# Side-chain substitutions in a minibinder against B1L550

The target is the protein with UniProt accession B1L550.

Target sequence: MRLPEELLERARDIHSEAPSHRIKLDRVGSFGLKVPVEFKGFLLLAEADVWVSLPEGRRGVDLSRQVEAIYELSNPPKDPFSLCREAAISLLEKLNYADSSGVSIRFDAPLQDGESLKYYGVEISSIASDEIINKIRVEILGMTACPCTAELIRAYKSSEIAATHTQRSLGILEVSTKAEHPDPDKLASIIERAMSSPLRTYTKRPDEGGLVIRSLSNARLAEDVVREMIHLFLEEFGHLPEDTHILAAVRSMESVHMHDIYAERSFSLDEIRKEISSH

Starting binder sequence: SKVEIRFEGDDPWAFRWALEFMREAAKYYGAEVEYRIEGDRLTIKITGLPERIRRWLARLAEFLAERFGVEVEYTIEDKE

Structure prediction before any mutation:
Amino acid sequence: MRLPEELLERARDIHSEAPSHRIKLDRVGSFGLKVPVEFKGFLLLAEADVWVSLPEGRRGVDLSRQVEAIYELSNPPKDPFSLCREAAISLLEKLNYADSSGVSIRFDAPLQDGESLKYYGVEISSIASDEIINKIRVEILGMTACPCTAELIRAYKSSEIAATHTQRSLGILEVSTKAEHPDPDKLASIIERAMSSPLRTYTKRPDEGGLVIRSLSNARLAEDVVREMIHLFLEEFGHLPEDTHILAAVRSMESVHMHDIYAERSFSLDEIRKEISSH
Amino acid sequence: SKVEIRFEGDDPWAFRWALEFMREAAKYYGAEVEYRIEGDRLTIKITGLPERIRRWLARLAEFLAERFGVEVEYTIEDKE
Repeated sequence: MRLPEELLERARDIHSEAPSHRIKLDRVGSFGLKVPVEFKGFLLLAEADVWVSLPEGRRGVDLSRQVEAIYELSNPPKDPFSLCREAAISLLEKLNYADSSGVSIRFDAPLQDGESLKYYGVEISSIASDEIINKIRVEILGMTACPCTAELIRAYKSSEIAATHTQRSLGILEVSTKAEHPDPDKLASIIERAMSSPLRTYTKRPDEGGLVIRSLSNARLAEDVVREMIHLFLEEFGHLPEDTHILAAVRSMESVHMHDIYAERSFSLDEIRKEISSH
Repeated sequence: SKVEIRFEGDDPWAFRWALEFMREAAKYYGAEVEYRIEGDRLTIKITGLPERIRRWLARLAEFLAERFGVEVEYTIEDKE
């Protein structure tokens, strides 16, 4: 049922009133919107969140204008980074009572995997105020092999038996910077290279055997996967602004345990450089 | 408060993508989606969308048709 539009002339504009309690809000928005994006030639269906700050003297946000701001920019579809940044700026322009705005866009990014595709998780954000802060989070599964069990089995036989448990591990890199968003494929590559072996969409038996052998030859503690991620990140992205903040993490779904193992480090580029140079 | 979008062409992937996207976009507004596939034709009818969103979907349908090399027509009813 749709009400007559003439009623709009008689109704109060609730949003522009002062609230009973004059308390500012940090994020008021519309979450879970579906938007089309074009990522490296692929047309993807992404999920977006949009928000603005709300000053203490304004009762509500024009939510339809928020939704319209990102929809206007998402058609025709374009790359998600431009959409994210432009929508954040547009929100501040359209909702001039706000001090800040934000847009998040989530999608599964395709990655070439032999003759097939595999996918990894991407979430990007842009927060606009008197400056713009860009954030990207990449999550990709890899294979890890336990070095502790490998060493124990090696000590037991002292010979050519190379055995240990392997499992899927989720690698995470999150970057917050004033620069443009880092390339998600490069972040995903850093995570995969830090693991014992990448995961494949499809393998034939000879390739599968090679993948397992590779993981056994490159067994790593979860802690050392994170350290390797940081090392590789600094090689690729050490040029970013000094106040760039990074989180590197791995969650390992250990095949011989009822629980997961987790390792994490967060740091700024300034902080980690001082730490490394202080030997 | 209706928009009807009609694709015509021999591209089942294009039809699946278009239908999936339009169903998801309409879901945000609680709109009703009906569709029908007859050979090389996909018809999508959406009821309960705001005027701006109906026009937005029509423009997207034109983009999808061009991207996938299929034909598109649409009808937008603006009357109450």

Every structure and binding outcome described here is predicted by computation, not measured.

## Trial 1: F21Y/Y28R/Y29F/R59K/E80W

Three aromatic residues in the binder's first helix change, along with Arg59 in its second helix and the terminal Glu80. Their contacts are unknown because the starting design cannot be placed reliably on the target. The substitutions are expected to hurt. The variant also lacks a dependable binding mode and is set aside.

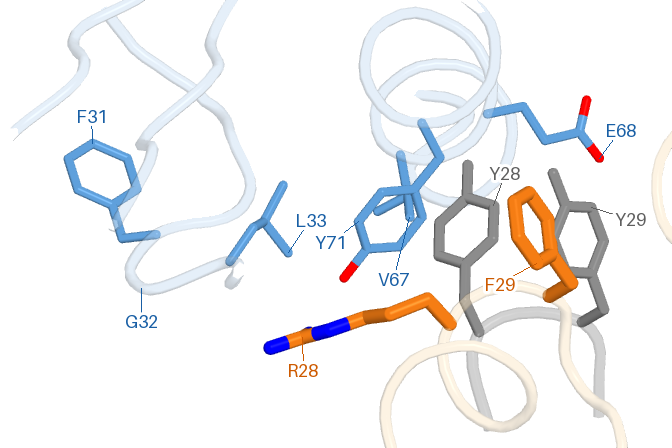
Y28R/Y29F near target Phe31, Leu33, Val67 and Tyr71, with the old binder laid onto the new pose, old side chains gray, new ones orange and target residues blue. Dashes in these pictures mark polar contacts in a single prediction; only those that persist from model to model count as bonds in the text.

## Trial 2: W17L/F21V/Y28M

Binder Trp17, Phe21 and Tyr28, first-helix residues with no assignable partners, become aliphatic. This variant is predicted to bind worse. Its placement remains uncertain, so contacts offer no explanation, and the starting design stays as the parent sequence.

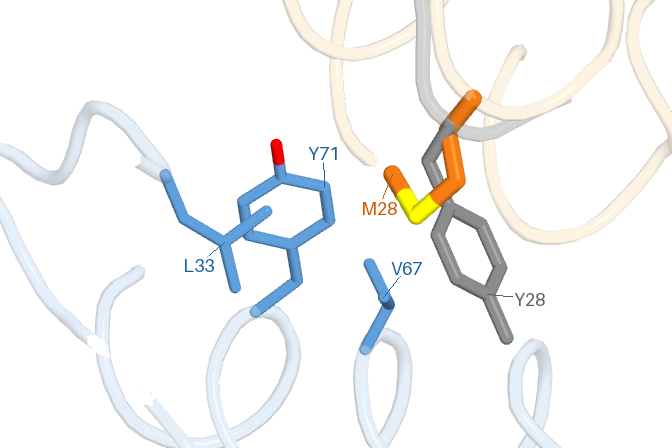
Y28M near target Leu33, Val67 and Tyr71, with the old binder superimposed on the new pose.

## Trial 3: A25L/I37L/E38D/D40N/T75R

Binder Ala25 in the first helix is enlarged, and four strand and loop residues change, all without known contacts. The set is predicted to strengthen binding greatly and is carried forward. A defined complex emerges, in which binder Leu25 rests against target Tyr71 and the other four make no consistent contact. Added nonpolar surface may help seat the helix, though its contribution is not isolated.

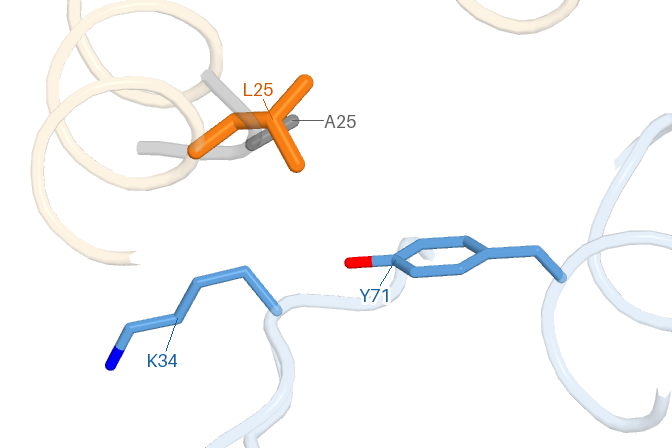
A25L beside target Lys34 and Tyr71.

## Trial 4: W56T/R59S/E80D

Trp56, in the binder's second helix, lies against target Pro36, Tyr71 and Asn75. It hydrogen-bonds to the Tyr71 backbone and, through its own backbone, to Asn75. Binder Arg59 grazes target Asn75, and binder Glu80 touches target Arg2. Replacing all three is predicted to destabilize the complex severely, and the parent sequence stands. The binder loses its defined position, plausibly because threonine cannot supply the indole's broad surface.

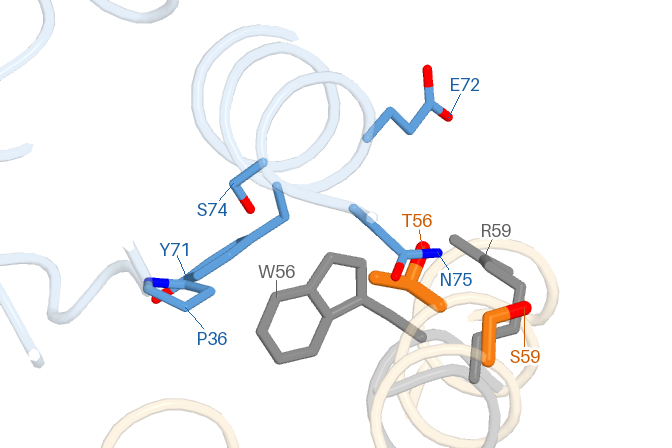
W56T/R59S with target Pro36, Tyr71, Glu72 and Asn75.

## Trial 5: L25M/T47E/V70I

Binder Leu25 touches target Tyr71, whereas binder Thr47 and Val70, in a strand and a loop, have no regular partner. The substitutions are expected to help and are kept. Met25 meets the same tyrosine and the other two remain unengaged, so the contacts leave the gain unexplained.

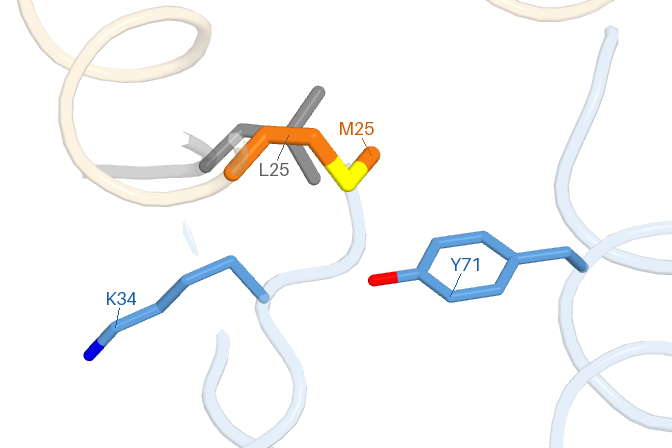
L25M beside target Lys34 and Tyr71.

## Trial 6: E20S/R67M

Glu20 in the binder's first helix leans on target Leu45. Arg67 in its second helix forms a salt bridge with target Glu38 and a hydrogen bond to the target Gly41 backbone. The pair of substitutions is predicted to be very harmful and is dropped. No reliable complex remains. Methionine cannot reproduce arginine's polar interactions, and serine may be too short to reach the leucine; either loss could matter.

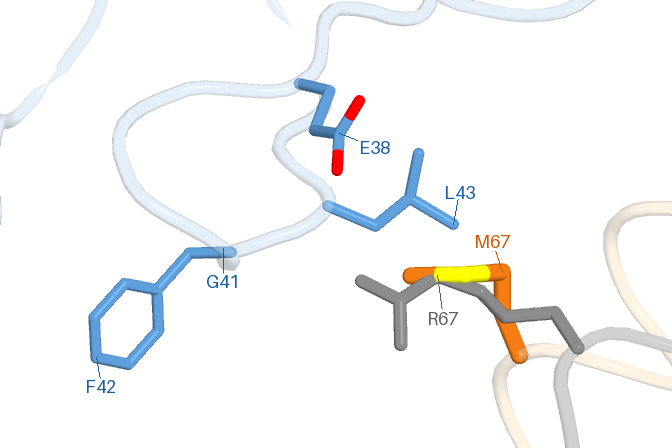
R67M with target Glu38, Gly41, Phe42 and Leu43.

## Trial 7: E20V/R59Y/F63H

Binder Glu20 contacts target Leu45, binder Arg59 brushes target Asn75, and the binder's second-helix Phe63 sits against target Leu43, Pro76 and Pro77. The variant is predicted to bind far worse and is discarded. It has no trustworthy placement. The more polar histidine may suit that nonpolar patch poorly, although Glu20 is also lost, as in trial 6.

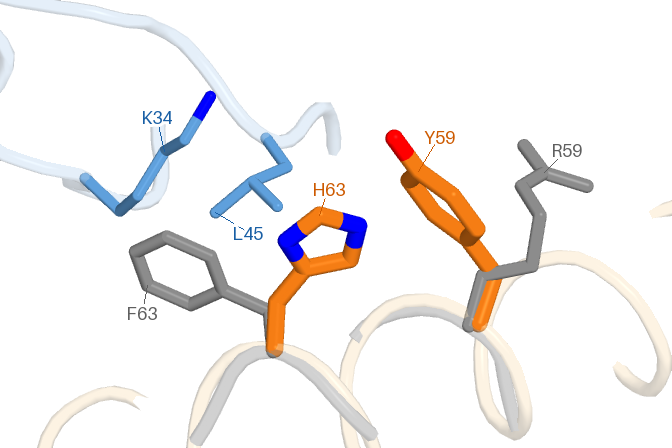
R59Y/F63H with target Lys34 and Leu45, the old binder overlaid on the new pose.

## Trial 8: M25L/K27Q/F63Y

Binder Met25, against target Tyr71, reverts to leucine, and the unengaged binder Lys27 becomes glutamine. Binder Phe63, on the leucine and proline patch, gains a hydroxyl. Together they are predicted to stabilize the complex, and they enter the parent sequence.

Tyr63 keeps both proline contacts and hydrogen-bonds to target Glu38. Binder Leu25 only skims target Lys34 and Tyr71, while binder Leu60 gains target Pro36. Tyrosine plausibly suits a nonpolar patch bordered by a carboxylate, but the credit cannot be apportioned.

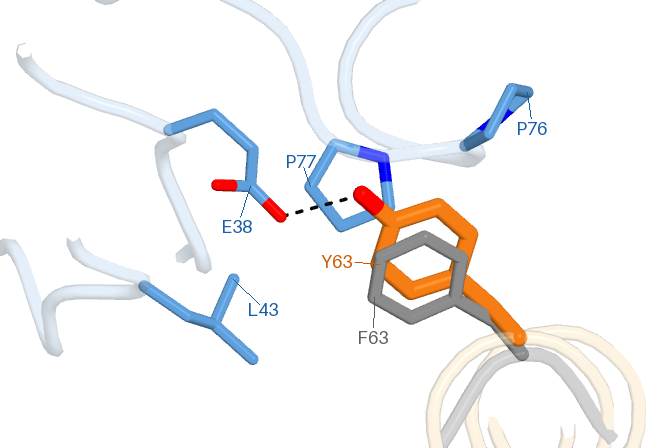
F63Y among target Glu38, Leu43, Pro76 and Pro77.

## Trial 9: I53F/L60F

Two residues of the binder's second helix become phenylalanine: Ile53, which touches target Tyr71, and Leu60, which touches target Pro36 and Pro77. The change is predicted to weaken binding and is not retained. Phe53 additionally reaches target Val67 and Glu68, and Phe60 keeps the prolines. However, among other shifts, binder Trp17 trades target Pro36 and Leu44 for Leu45, suggesting that the added bulk disturbs the neighboring helix's fit.

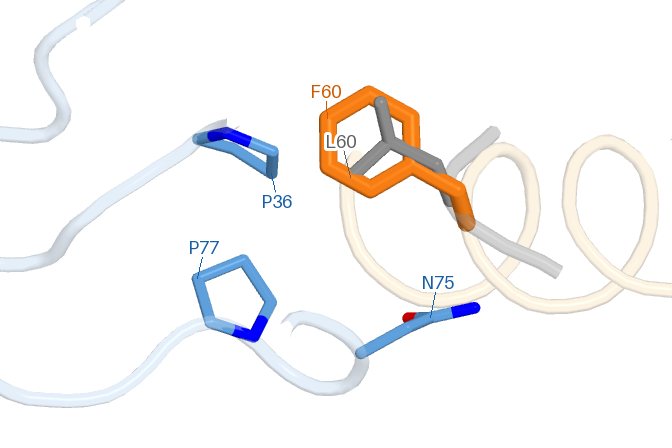
L60F, made alongside I53F, with target Pro36, Asn75 and Pro77.

## Trial 10: L60F

Binder Leu60, against target Pro36 and Pro77, now changes alone. The substitution is predicted to be harmful, so leucine stays. Phe60 holds both prolines, and binder Tyr28 and Arg59 gain hydrogen bonds to the backbone of target Phe31 and Asn75, respectively. Yet binder Trp17 again loses target Pro36. In this background, the larger ring may cost more in fit than the new bonds repay.

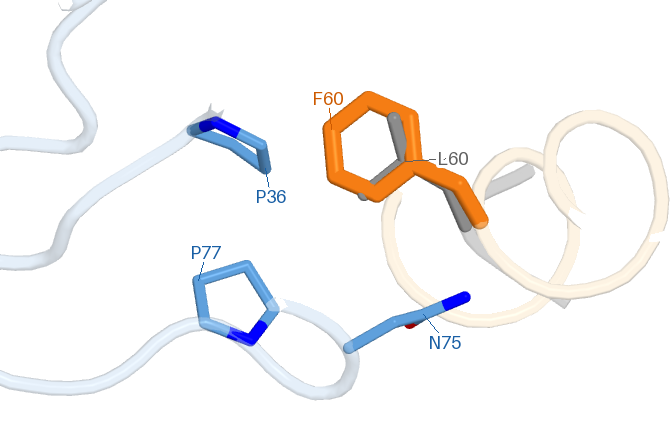
L60F with target Pro36, Asn75 and Pro77.

## Trial 11: E20Y/R52N/W56N

Binder Glu20 adjoins target Leu45, and the binder's second-helix Arg52 forms salt bridges with target Glu68 and Glu72. Binder Trp56 spans target Pro36, Tyr71 and Asn75. Replacing them is expected to hurt badly, and the parent sequence is unchanged. The binding mode becomes indeterminate. Asparagine offers neither arginine's charge nor tryptophan's surface, a likely explanation, though position 20 may contribute too.

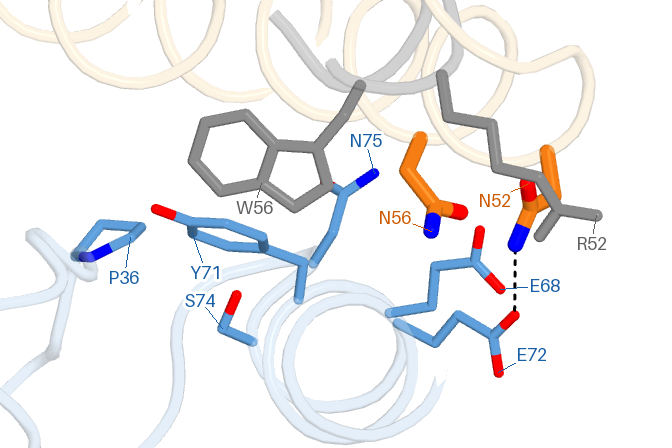
R52N/W56N with target Pro36, Glu68, Tyr71, Glu72 and Asn75.

## Trial 12: E62R/G69N

Neither Glu62 in the binder's second helix nor Gly69 in the following loop engages the target consistently. The variant is predicted to bind worse and is set aside. The new residues are equally unengaged, so the effect is probably indirect. Salt bridges appear elsewhere, but the one between binder Glu24 and target Lys34 disappears, as do contacts of binder Tyr28 with target Gly32 and binder Ile53 with target Tyr71.

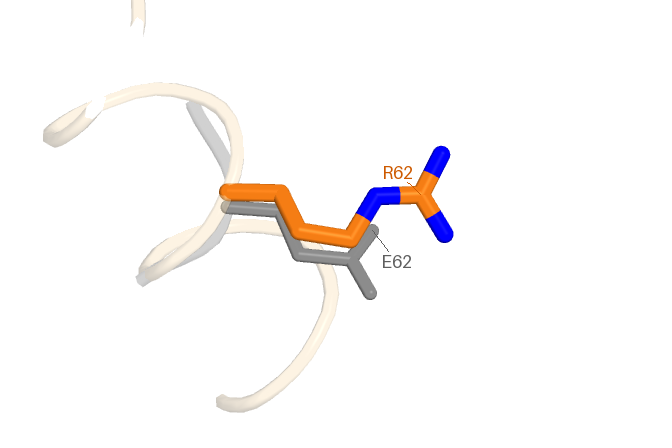
E62R, with no target residue near enough to be drawn.

## Trial 13: W13Y/E24Y/L60F

In the binder's first helix, Trp13 grazes target Leu43 and Glu24 forms a salt bridge with target Lys34. Binder Leu60 touches target Pro36 and Pro77. The substitutions are predicted to strengthen binding slightly and are adopted.

Tyr13 hydrogen-bonds to the target Leu43 backbone. Tyr24 lies along target Leu33 and Lys34, hydrogen-bonding to the latter's backbone and to target Tyr71, and Phe60 adds target Asn75. Because L60F alone is expected to hurt, one or both tyrosines probably supply the gain or accommodate the larger ring. Loss of the salt bridge and some packing elsewhere may limit the benefit.

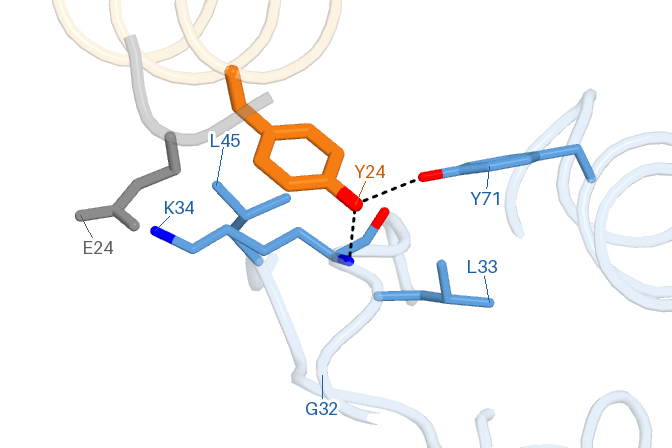
E24Y with target Leu33, Lys34, Leu45 and Tyr71.

## Trial 14: Y24G/F60R/E80Y

Binder Tyr24 bridges target Leu33, Lys34 and Tyr71, binder Phe60 covers target Pro36, Asn75 and Pro77, and binder Glu80 now has no regular partner. Changing them is predicted to destabilize the complex greatly, and the variant is dropped. It cannot be positioned with confidence, perhaps because glycine removes the bridging ring and favors helix poorly, while arginine brings charge to a largely nonpolar patch.

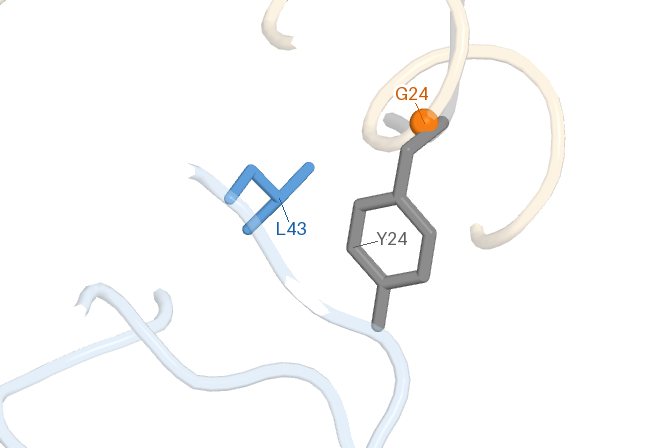
Y24G with target Leu43, the old binder superimposed on the new pose.

## What the target favors

The best design comes from trial 13: SKVEIRFEGDDPYAFRWALEFMRYLAQYYGAEVEYRLDGNRLTIKIEGLPERIRRWLARFAEYLAERFGIEVEYRIEDKE

It carries W13Y/E24Y/A25L/K27Q/I37L/E38D/D40N/T47E/L60F/F63Y/V70I/T75R and is predicted to bind far better than the start, with moderate confidence in the modelled interface.

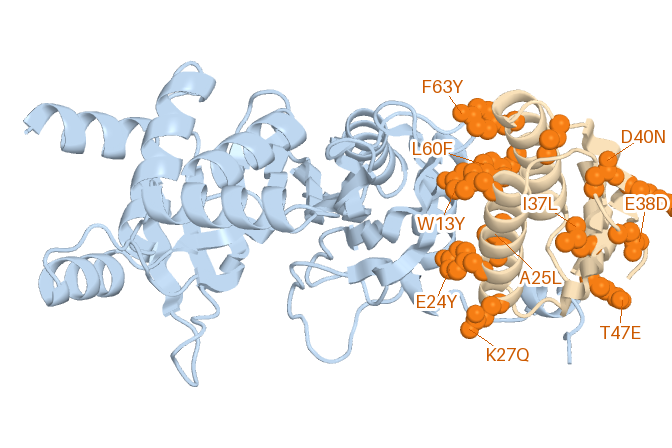
The final complex, with the target pale blue, the binder pale orange and side chains that differ from the start as orange spheres.

The predictions favor two binder helices rich in aromatic residues. On the first, Tyr13, Trp17 and Tyr24 hydrogen-bond to the backbone of the target's strands, while Glu20, Phe21 and Tyr28 cover nearby nonpolar side chains. On the second, the preferred arrangement is tryptophan at 56 against target Tyr71, a hydrophobic residue at 60 against the prolines, and tyrosine at 63 reaching target Glu38. Binder Arg52 and Arg67 flank this core, pairing with target Glu68 and Glu38.

The predictions disfavor stripping these rings or arginines, replacing binder Glu20, or putting charge at 60, although this evidence comes from combined substitutions. Extra bulk is not automatically favored either: binder Phe60 is predicted to be harmful alone and is retained only alongside Tyr13 and Tyr24.